How does a small protein hold on to a β-sheet where greasy side chains lie among charged ones? It must cover nonpolar surface, accommodate nearby lysines and arginines, and satisfy any backbone groups it buries. That is the problem posed by small ribosomal subunit protein bS6 from Elusimicrobiota, approached here with a 91-residue minibinder. Every structure and change in binding below is predicted, not measured.

The target sequence: MNYESTFIISPEVPAEKVEELTAKAVKIIEDSKGTFKTAQQFGKKRFAYPINKLREGSYVYTEFSGSGETINALENFFKFNDLIVRFLTVKVEKKKVVEKKTAKTEPQAVAPQEAKTTNDGGKIK

The starting binder: GPGEPEEQVLEFEHEGNRVRMTITKKARYLFFVRLEVNGVPEEYMRMIRPGEEDIEEELFELVRRALRERFRINLKNYREPIRELIRLANQ

Co-folded model of the target and the binder:
């Protein structure tokens, strides 16, 4: 099964250590019989609001495949590492044929429709 | 499928300020937001907690707070265009 995992590393961690933590996560995935696909480091980014009194952190995004054992091993690494502020792993589901019953055909020259916006459900407040 | 993930961009002028905002979906629950006001950028990353946070509401609040707190801009207009920008980015 395919997964995406994002983790946030504490901002005091220098970039070299961010790379080491990322490499460790990859090794854990592969040692638990998963298959690493890709990782992207987004660098230190500001949070919208403080997390654990921190106002920023280093974001790393990964894609991999594996089993529940792979997920457990990876998330145990995150849970027990004081340098990891938050993490989220989700299953990748591609291609939901949802009921856009109408024609979901190829885009044609789109009418630029900024228009016709009605107040559709924006919960304004 | 169609293609490449596109940036969703909105530009407008508000009380003499040129505002440009870009929202890019990096993953189902991970978004990058860039605000530029008169050419001065601020960048944010937001990881949304599924089941606890609403993506559209949280991204709207991020934009609203950032404009107010970093740039001293209190929007009275453009709320619906910003919400539409968010919806398009989240597709």
């Amino acid at each position: 099964m395919n997964y995406e995992s994002t983790f946030i590393i504490s901002p005091e961690v220098p970039a070299e250590k961010v790379e080491e933590l990322t490499a460790k996560a990859v090794k854990i995935i592969e040692d638990s019989k998963g298959t690493f696909k890709t990782a992207q480091q987004f660098g230190k980014k500001r949070f919208a609001y403080p997390i654990n009194k921190l106002r920023e952190g280093s974001y790393v995004y990964t894609e991999f495949s594996g089993s529940g054992e792979t997920i457990n091993a990876l998330e145990n690494f995150f849970k027990f590492n004081d340098l990891i502020v938050r993490f989220l792993t989700v299953k990748v589901e591609k291609k939901k044929v949802v009921e856009k019953k109408t024609a979901k055909t190829e885009p044609q020259a789109v009418a630029p429709q900024e228009a016709k916006t009605t107040n559709d459900g924006g919960k304004i407040k | 499928g169609p293609g490449e993930p596109e940036e969703q961009v909105l530009e407008f002028e508000h009380e003499g300020n040129r505002v440009r905002m870009t929202i890019t979906k990096k993953a189902r629950y991970l978004f990058f937001v860039r605000l530029e006001v008169n050419g001065v950028p601020e960048e944010y990353m937001r990881m949304i907690r599924p089941g606890e946070e609403d993506i559209e509401e949280e991204l709207f609040e991020l934009v609203r707070r950032a404009l107010r707190e970093r740039f001293r801009i209190n929007l009275k207009n453009y709320r619906e265009p910003i919400r539409e920008l968010i919806r398009l980015a989240n597709q």

Each round mutates the parent, the best binder so far, and is judged against it.

Round 1 tries p.Arg87Gln. Upon this mutation, the complex is predicted to form about as readily. Neither side chain at this position in the binder's second helix keeps a steady hold on the target, so the lost charge seems dispensable. The parent stays.

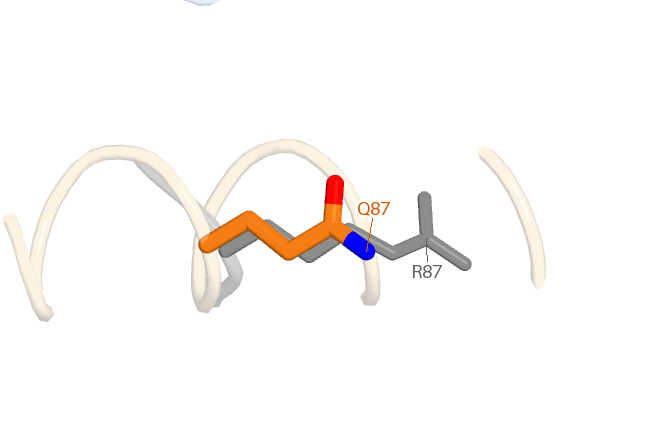
The site of p.Arg87Gln, with no target residue near enough to draw; close-ups show old side chains in gray, new ones in orange and target residues in blue. These views use one predicted model apiece and draw its polar contacts as dashes; the description keeps to bonds found in a majority of the models.

Round 2 combines p.Ala27Asn + p.Tyr29Gly + p.Glu57Pro + p.Arg70Pro. Our model estimates that binding is greatly diminished, and it cannot place the variant reliably. In the parent, Ala27 rests against target Tyr61, and Tyr29 covers target Leu88 and Val90. Glycine removes that cover, while two prolines may disrupt the binder's first helix. The set is dropped.

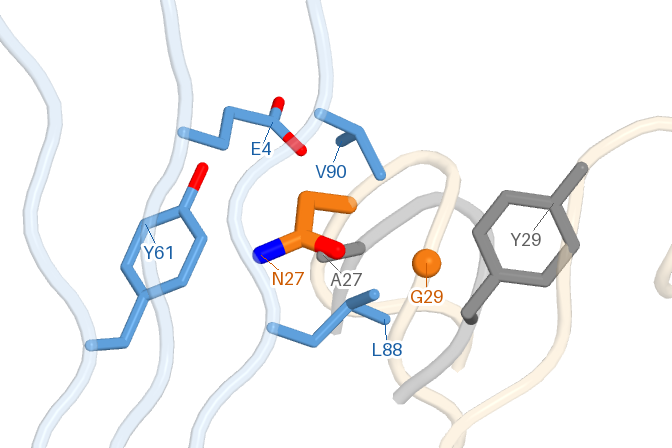
p.Ala27Asn + p.Tyr29Gly near target Tyr61, Leu88 and Val90.

In round 3, p.Glu57Phe yields a binder predicted to be roughly equivalent to the parent. This first-helix position makes no lasting contact before or after, so the new ring apparently has no target surface to bury. It is not kept.

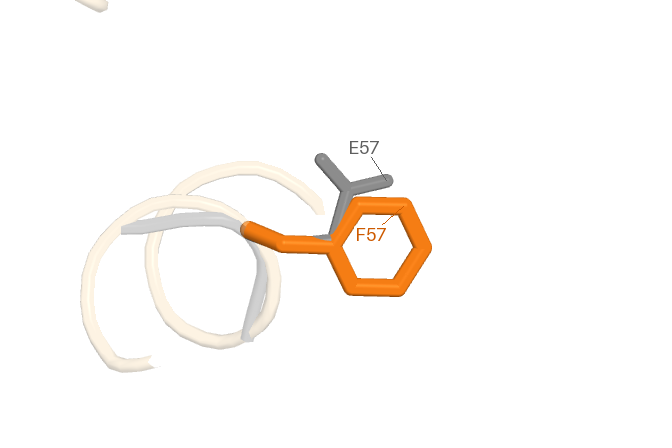
The site of p.Glu57Phe, with no target residue in range.

Round 4 brings p.Leu30Ile + p.Arg46Tyr + p.Arg49Glu + p.Pro50Ile. Predicted affinity decreases sharply, and no dependable complex emerges. The parent's Leu30, in the third strand, nestles against target Thr6, Phe42 and Tyr59, while its Arg46 meets target Tyr49 and its Pro50 meets target Leu88. Glutamate at binder position 49 could relieve repulsion from target Arg86, but any such benefit is hidden in this discarded set.

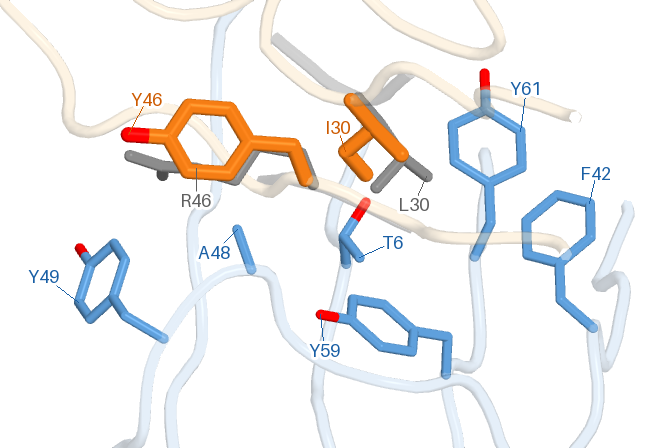
p.Leu30Ile + p.Arg46Tyr with target Thr6, Phe42, Tyr49 and Tyr59.

Round 5 tests p.Tyr29Phe + p.Leu30Gly + p.Met45Tyr + p.Leu62Trp. The complex is predicted to form far less readily, with its geometry left uncertain. The parent's Met45 lies against target Phe42, Lys45 and Tyr59, and hydrogen-bonds through its backbone to target Arg46. A rigid ring may fit poorly where flexible methionine sits, and glycine strips away the binder's Leu30 side chain. The parent stands.

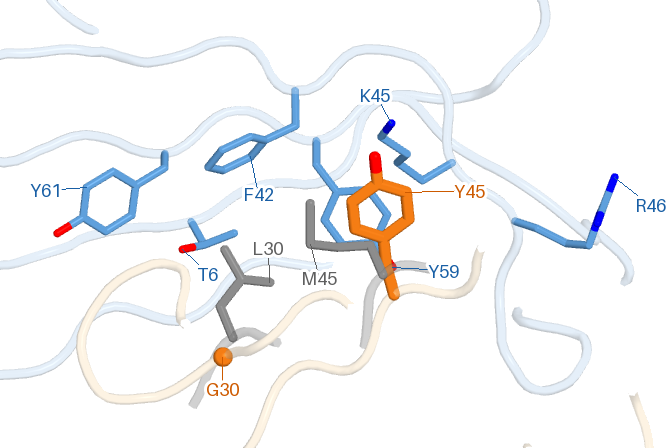
p.Met45Tyr + p.Leu30Gly beside target Phe42, Lys45, Arg46 and Tyr59.

Round 6 makes p.Leu30Phe alone. Our model estimates a large loss of binding and finds no trustworthy arrangement, so leucine stays. Here the cause is isolated. Phenylalanine is also hydrophobic, which suggests that the space among target Thr6, Phe42 and Tyr59 selects for shape as well as greasiness.

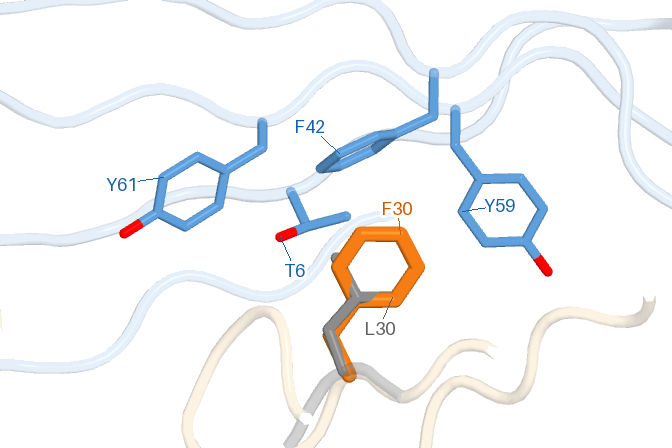
p.Leu30Phe among target Thr6, Phe42, Tyr59 and Tyr61.

In round 7, p.Ala27Tyr + p.Leu30Ile + p.Arg65Lys + p.Arg83Gln yields a much looser predicted binder, with no reliable placement. Tyrosine adds bulk where alanine meets target Tyr61, and isoleucine moves the branch of the binder's Leu30 closer to the backbone. Either could spoil a close fit, though the arginine replacements may also contribute. None is retained.

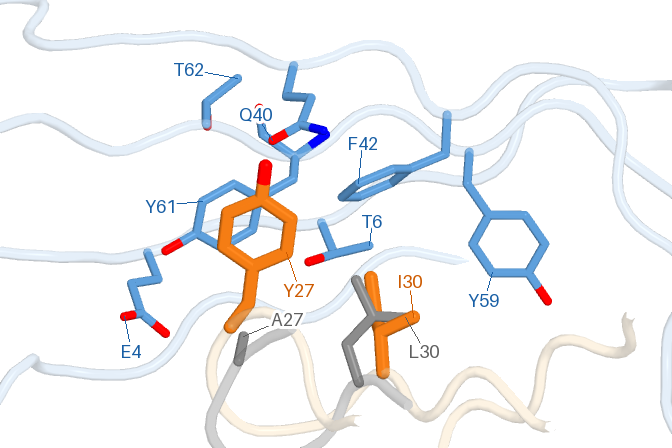
p.Ala27Tyr + p.Leu30Ile near target Phe42, Tyr59 and Tyr61.

Round 8 introduces p.Lys26Glu, and predicted affinity increases. Both side chains lean on target Phe42 from the binder's second strand, although the binder now sits differently. An acid may suit this lysine-rich target, but no new salt bridge appears, and the contacts leave the gain unexplained. This variant becomes the parent.

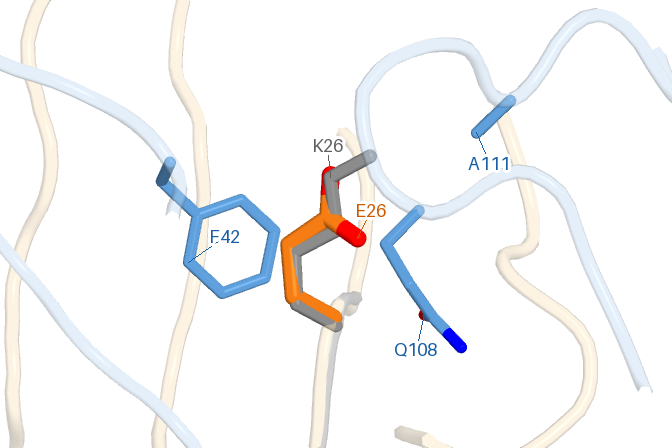
p.Lys26Glu with target Phe42, Gln108 and Ala111.

Round 9 applies p.Pro2Ser + p.Gly3Tyr + p.Leu62Gln + p.Tyr78Trp. The complex is predicted to form much less readily. The binder's Leu62 rests on target Ala48, and glutamine there reaches target Tyr49 as well, while the other new residues make no steady contact. Burying a polar amide may be costly, but the cause is unresolved. The set is discarded.

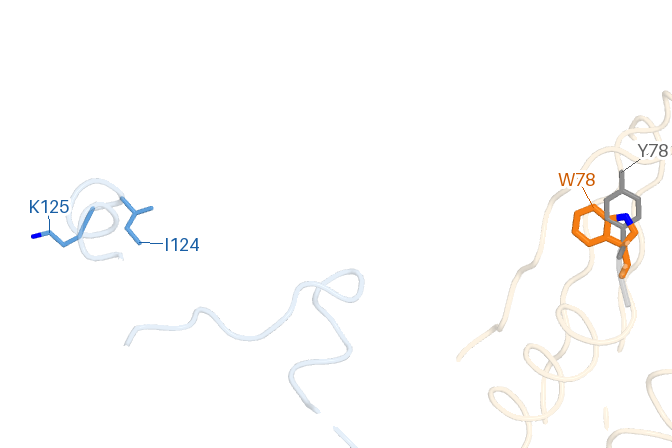
p.Tyr78Trp near target Ile124 and Lys125.

Round 10 tries p.Glu7Asp + p.Glu13Asn + p.Met47Tyr + p.Arg70His. Our model estimates greatly diminished binding, in a different orientation. The binder's Met47, in the fourth strand, spans target Thr6, Ile8, Arg86, Phe87 and Leu88, whereas tyrosine keeps only Thr6 and Leu88. Histidine eases the like-charge pairing of binder Arg70 with target Arg46. No single mutation can be blamed, and the parent stays.

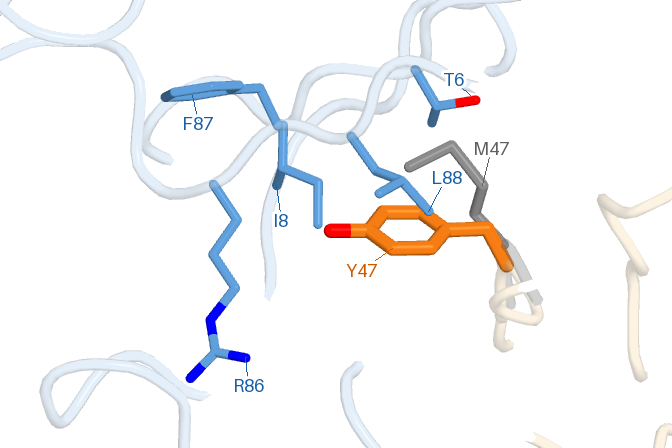
p.Met47Tyr with target Thr6, Ile8, Arg86, Phe87 and Leu88.

In round 11, p.Pro2Gly + p.Gly3Glu + p.Glu26Val + p.Ile48Gln yields a binder predicted to be about equal to the parent. Valine touches target Phe42 as glutamate does, and glutamine, like isoleucine, only grazes target Leu88. Binder position 26 may therefore not need a negative charge, although the accompanying mutations could be compensating. Nothing carries forward.

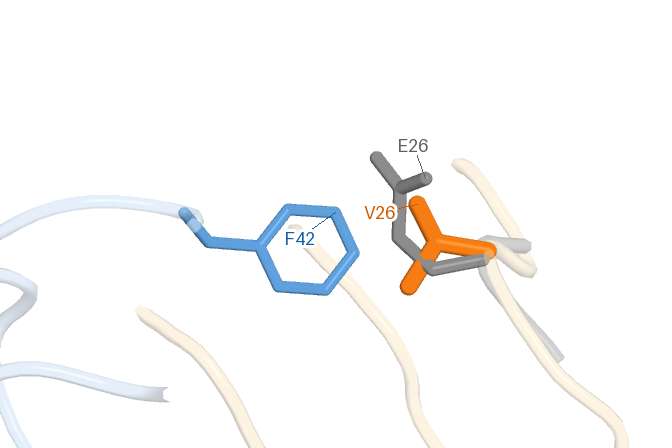
p.Glu26Val beside target Phe42.

Round 12 combines p.Glu26Gly + p.Arg28His + p.Leu30Met + p.Phe32Leu. Predicted affinity falls steeply, and the complex cannot be modelled with confidence. Glycine removes a side chain from target Phe42, leucine replaces a ring lying against target Lys45, and the binder's Leu30 changes shape again. That last change is a plausible suspect, but is not isolated. The parent remains.

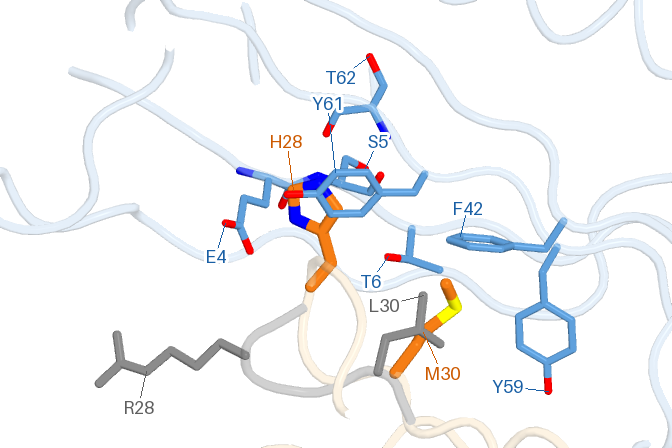
p.Arg28His + p.Leu30Met near target Glu4, Thr6, Phe42 and Tyr59.

Round 13 tests p.Gly1Ile + p.Gly3Tyr + p.Pro5Ile + p.Arg46Trp. The complex is predicted to form far less readily. The new N-terminal residues find no steady partner. The parent's Arg46 only brushes target Ala48, Tyr49 and Tyr59, while tryptophan settles against Ala48. These contacts do not account for the loss, and the set is dropped.

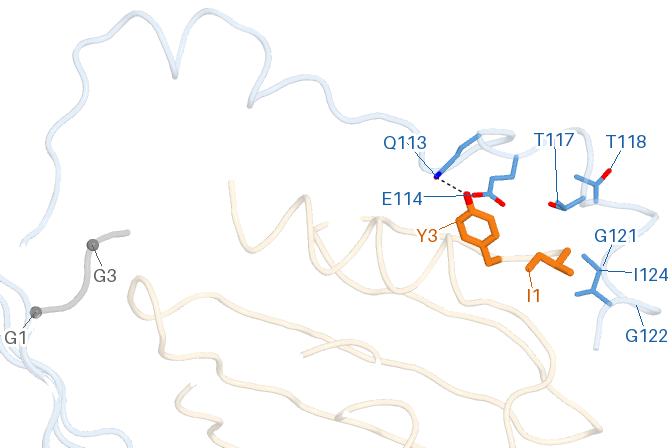
p.Gly3Tyr + p.Gly1Ile near target Gln113, Glu114, Thr117 and Ile124.

Round 14 brings p.Gln8His + p.His14Ile + p.Phe60Trp + p.Arg72Gly. Our model estimates that binding is boosted. None of these positions, in the binder's first strand, first helix and a loop, steadily touches the target before or after. The binder shifts, so an indirect effect through its own fold is possible, but the contacts offer no explanation. All four enter the parent.

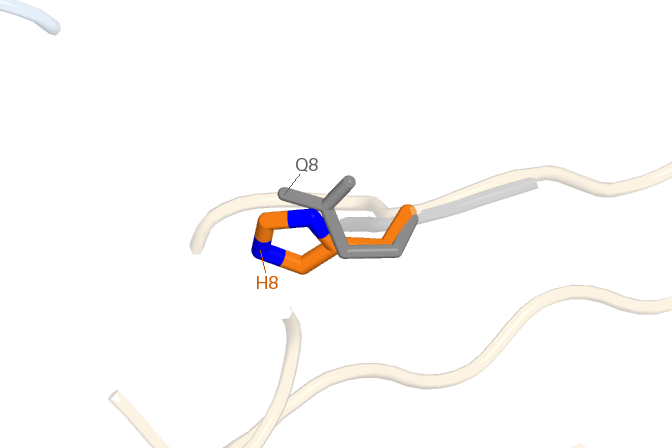
The site of p.Gln8His, with no target residue in range.

In round 15, p.Phe32Leu + p.Met47Val + p.Ile48Phe + p.Tyr78Met yields a tighter predicted binder. Leucine preserves the contact with target Lys45, phenylalanine skims target Leu88, and position 78 stays clear of the interface. Valine keeps just Thr6 and Leu88 of methionine's target partners, as tyrosine does in round 10, so that narrower reach cannot itself explain either outcome. Compact, β-branched valine may suit the strand better. Elsewhere, binder Pro50 moves from target Leu88 to Val90, and binder Leu30 leaves target Thr6. The credit belongs to the whole set, which makes the new parent.

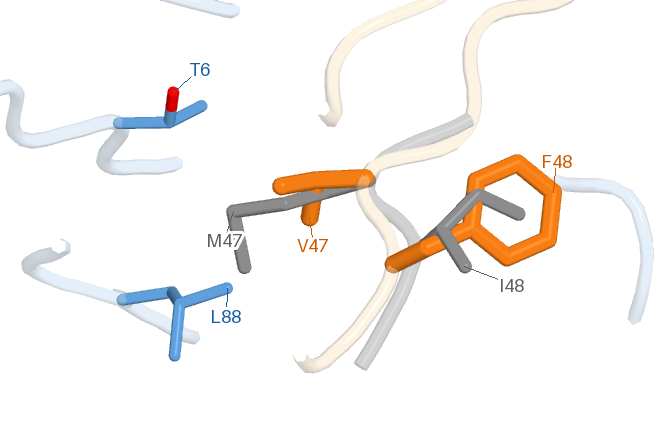
p.Met47Val + p.Ile48Phe with target Thr6 and Leu88.

Round 16 makes p.Pro5Gly, and predicted affinity roughly matches the parent's. Neither residue holds the target. The binder's Pro2 now reaches target Gln40, Phe42 and Tyr61, perhaps because the terminus is more flexible, but without evident benefit. The mutation is not kept.

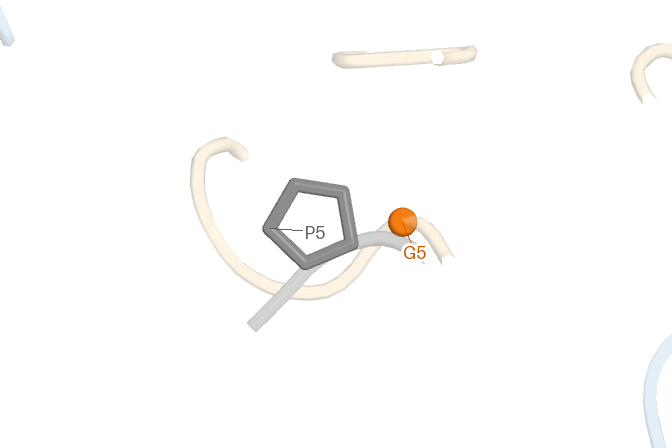
The site of p.Pro5Gly, with no target residue nearby.

Round 17 applies p.Glu4Ser + p.His8Gln + p.Arg46Asp + p.Val47Met. The complex is predicted to form much less readily. Methionine regains target Ile8, Arg86 and Phe87, showing that broader contact need not mean a better design. Aspartate gives up the binder arginine's light touch on target Ala48 and Tyr49, and binder Pro50 loses target Val90. The individual effects cannot be separated, and the parent stands.

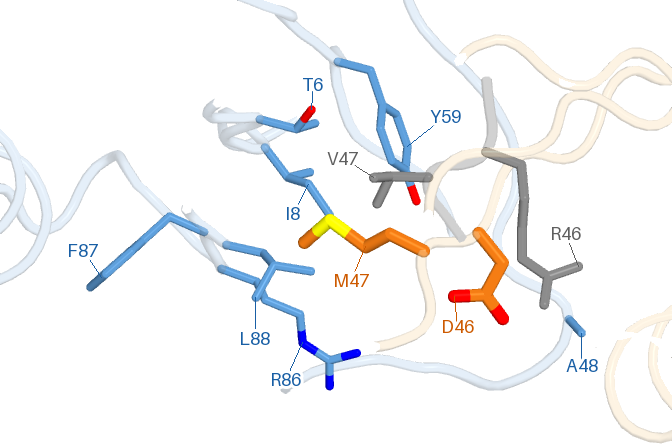
p.Val47Met + p.Arg46Asp near target Thr6, Ile8, Tyr59, Arg86 and Leu88.

Round 18 tries p.Pro41Ser. Our model estimates little change in binding. This fourth-strand position has no lasting target contact with either residue. Binder Tyr29 slips off target Val90 at no apparent cost, and the parent is retained.

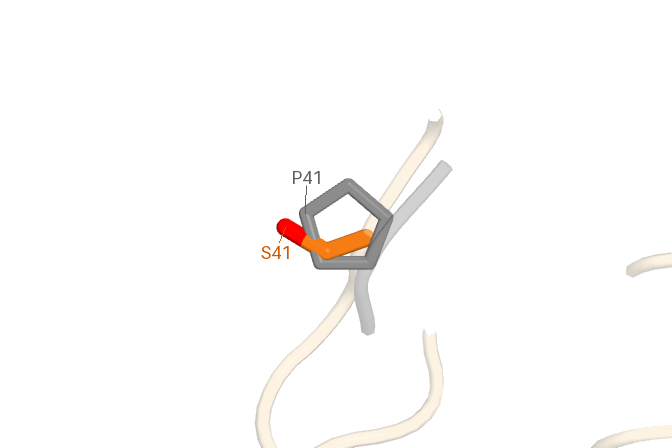
The site of p.Pro41Ser, with no target residue close by.

The best design is the parent from round 15, which also carries the mutations of rounds 8 and 14. It has a confidently modelled interface and is predicted to bind far better than the start.

Its sequence: GPGEPEEHVLEFEIEGNRVRMTITKEARYLFLVRLEVNGVPEEYMRVFRPGEEDIEEELWELVRRALRERFGINLKNMREPIRELIRLANQ

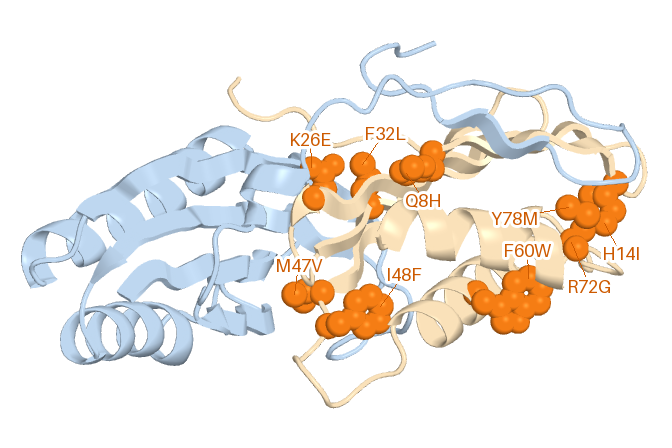
The final complex, with the target pale blue, the binder pale orange and side chains that differ from the start as orange spheres.

What does this target want? The predictions favor a binder strand that pairs with the backbone of target Arg46, here through Glu43 and Met45. Acidic side chains suit that edge, with binder Glu42 and Glu43 forming salt bridges to target Arg46 and Lys45. Beside it, they favor closely fitted nonpolar residues: Leu30 against target Phe42, Tyr59 and Tyr61, Met45 against target Phe42, Lys45 and Tyr59, and small Ala27 against target Tyr61. Binder Val47 covers target Thr6 and Leu88, Tyr29 and Pro50 cover target Val90, and Leu62 meets target Ala48. At binder position 26, next to target Phe42, glutamate is preferred to lysine.

Above all, the predictions favor leaving binder Leu30 alone. Every variant that replaces it fares far worse, although only phenylalanine is tested singly. With less certainty, they discourage replacing binder Ala27, Met45, Arg46 or Leu62, placing tyrosine at position 47, or putting prolines in the first helix. Nor do they reward extra contacts for their own sake: fit appears to matter more than reach.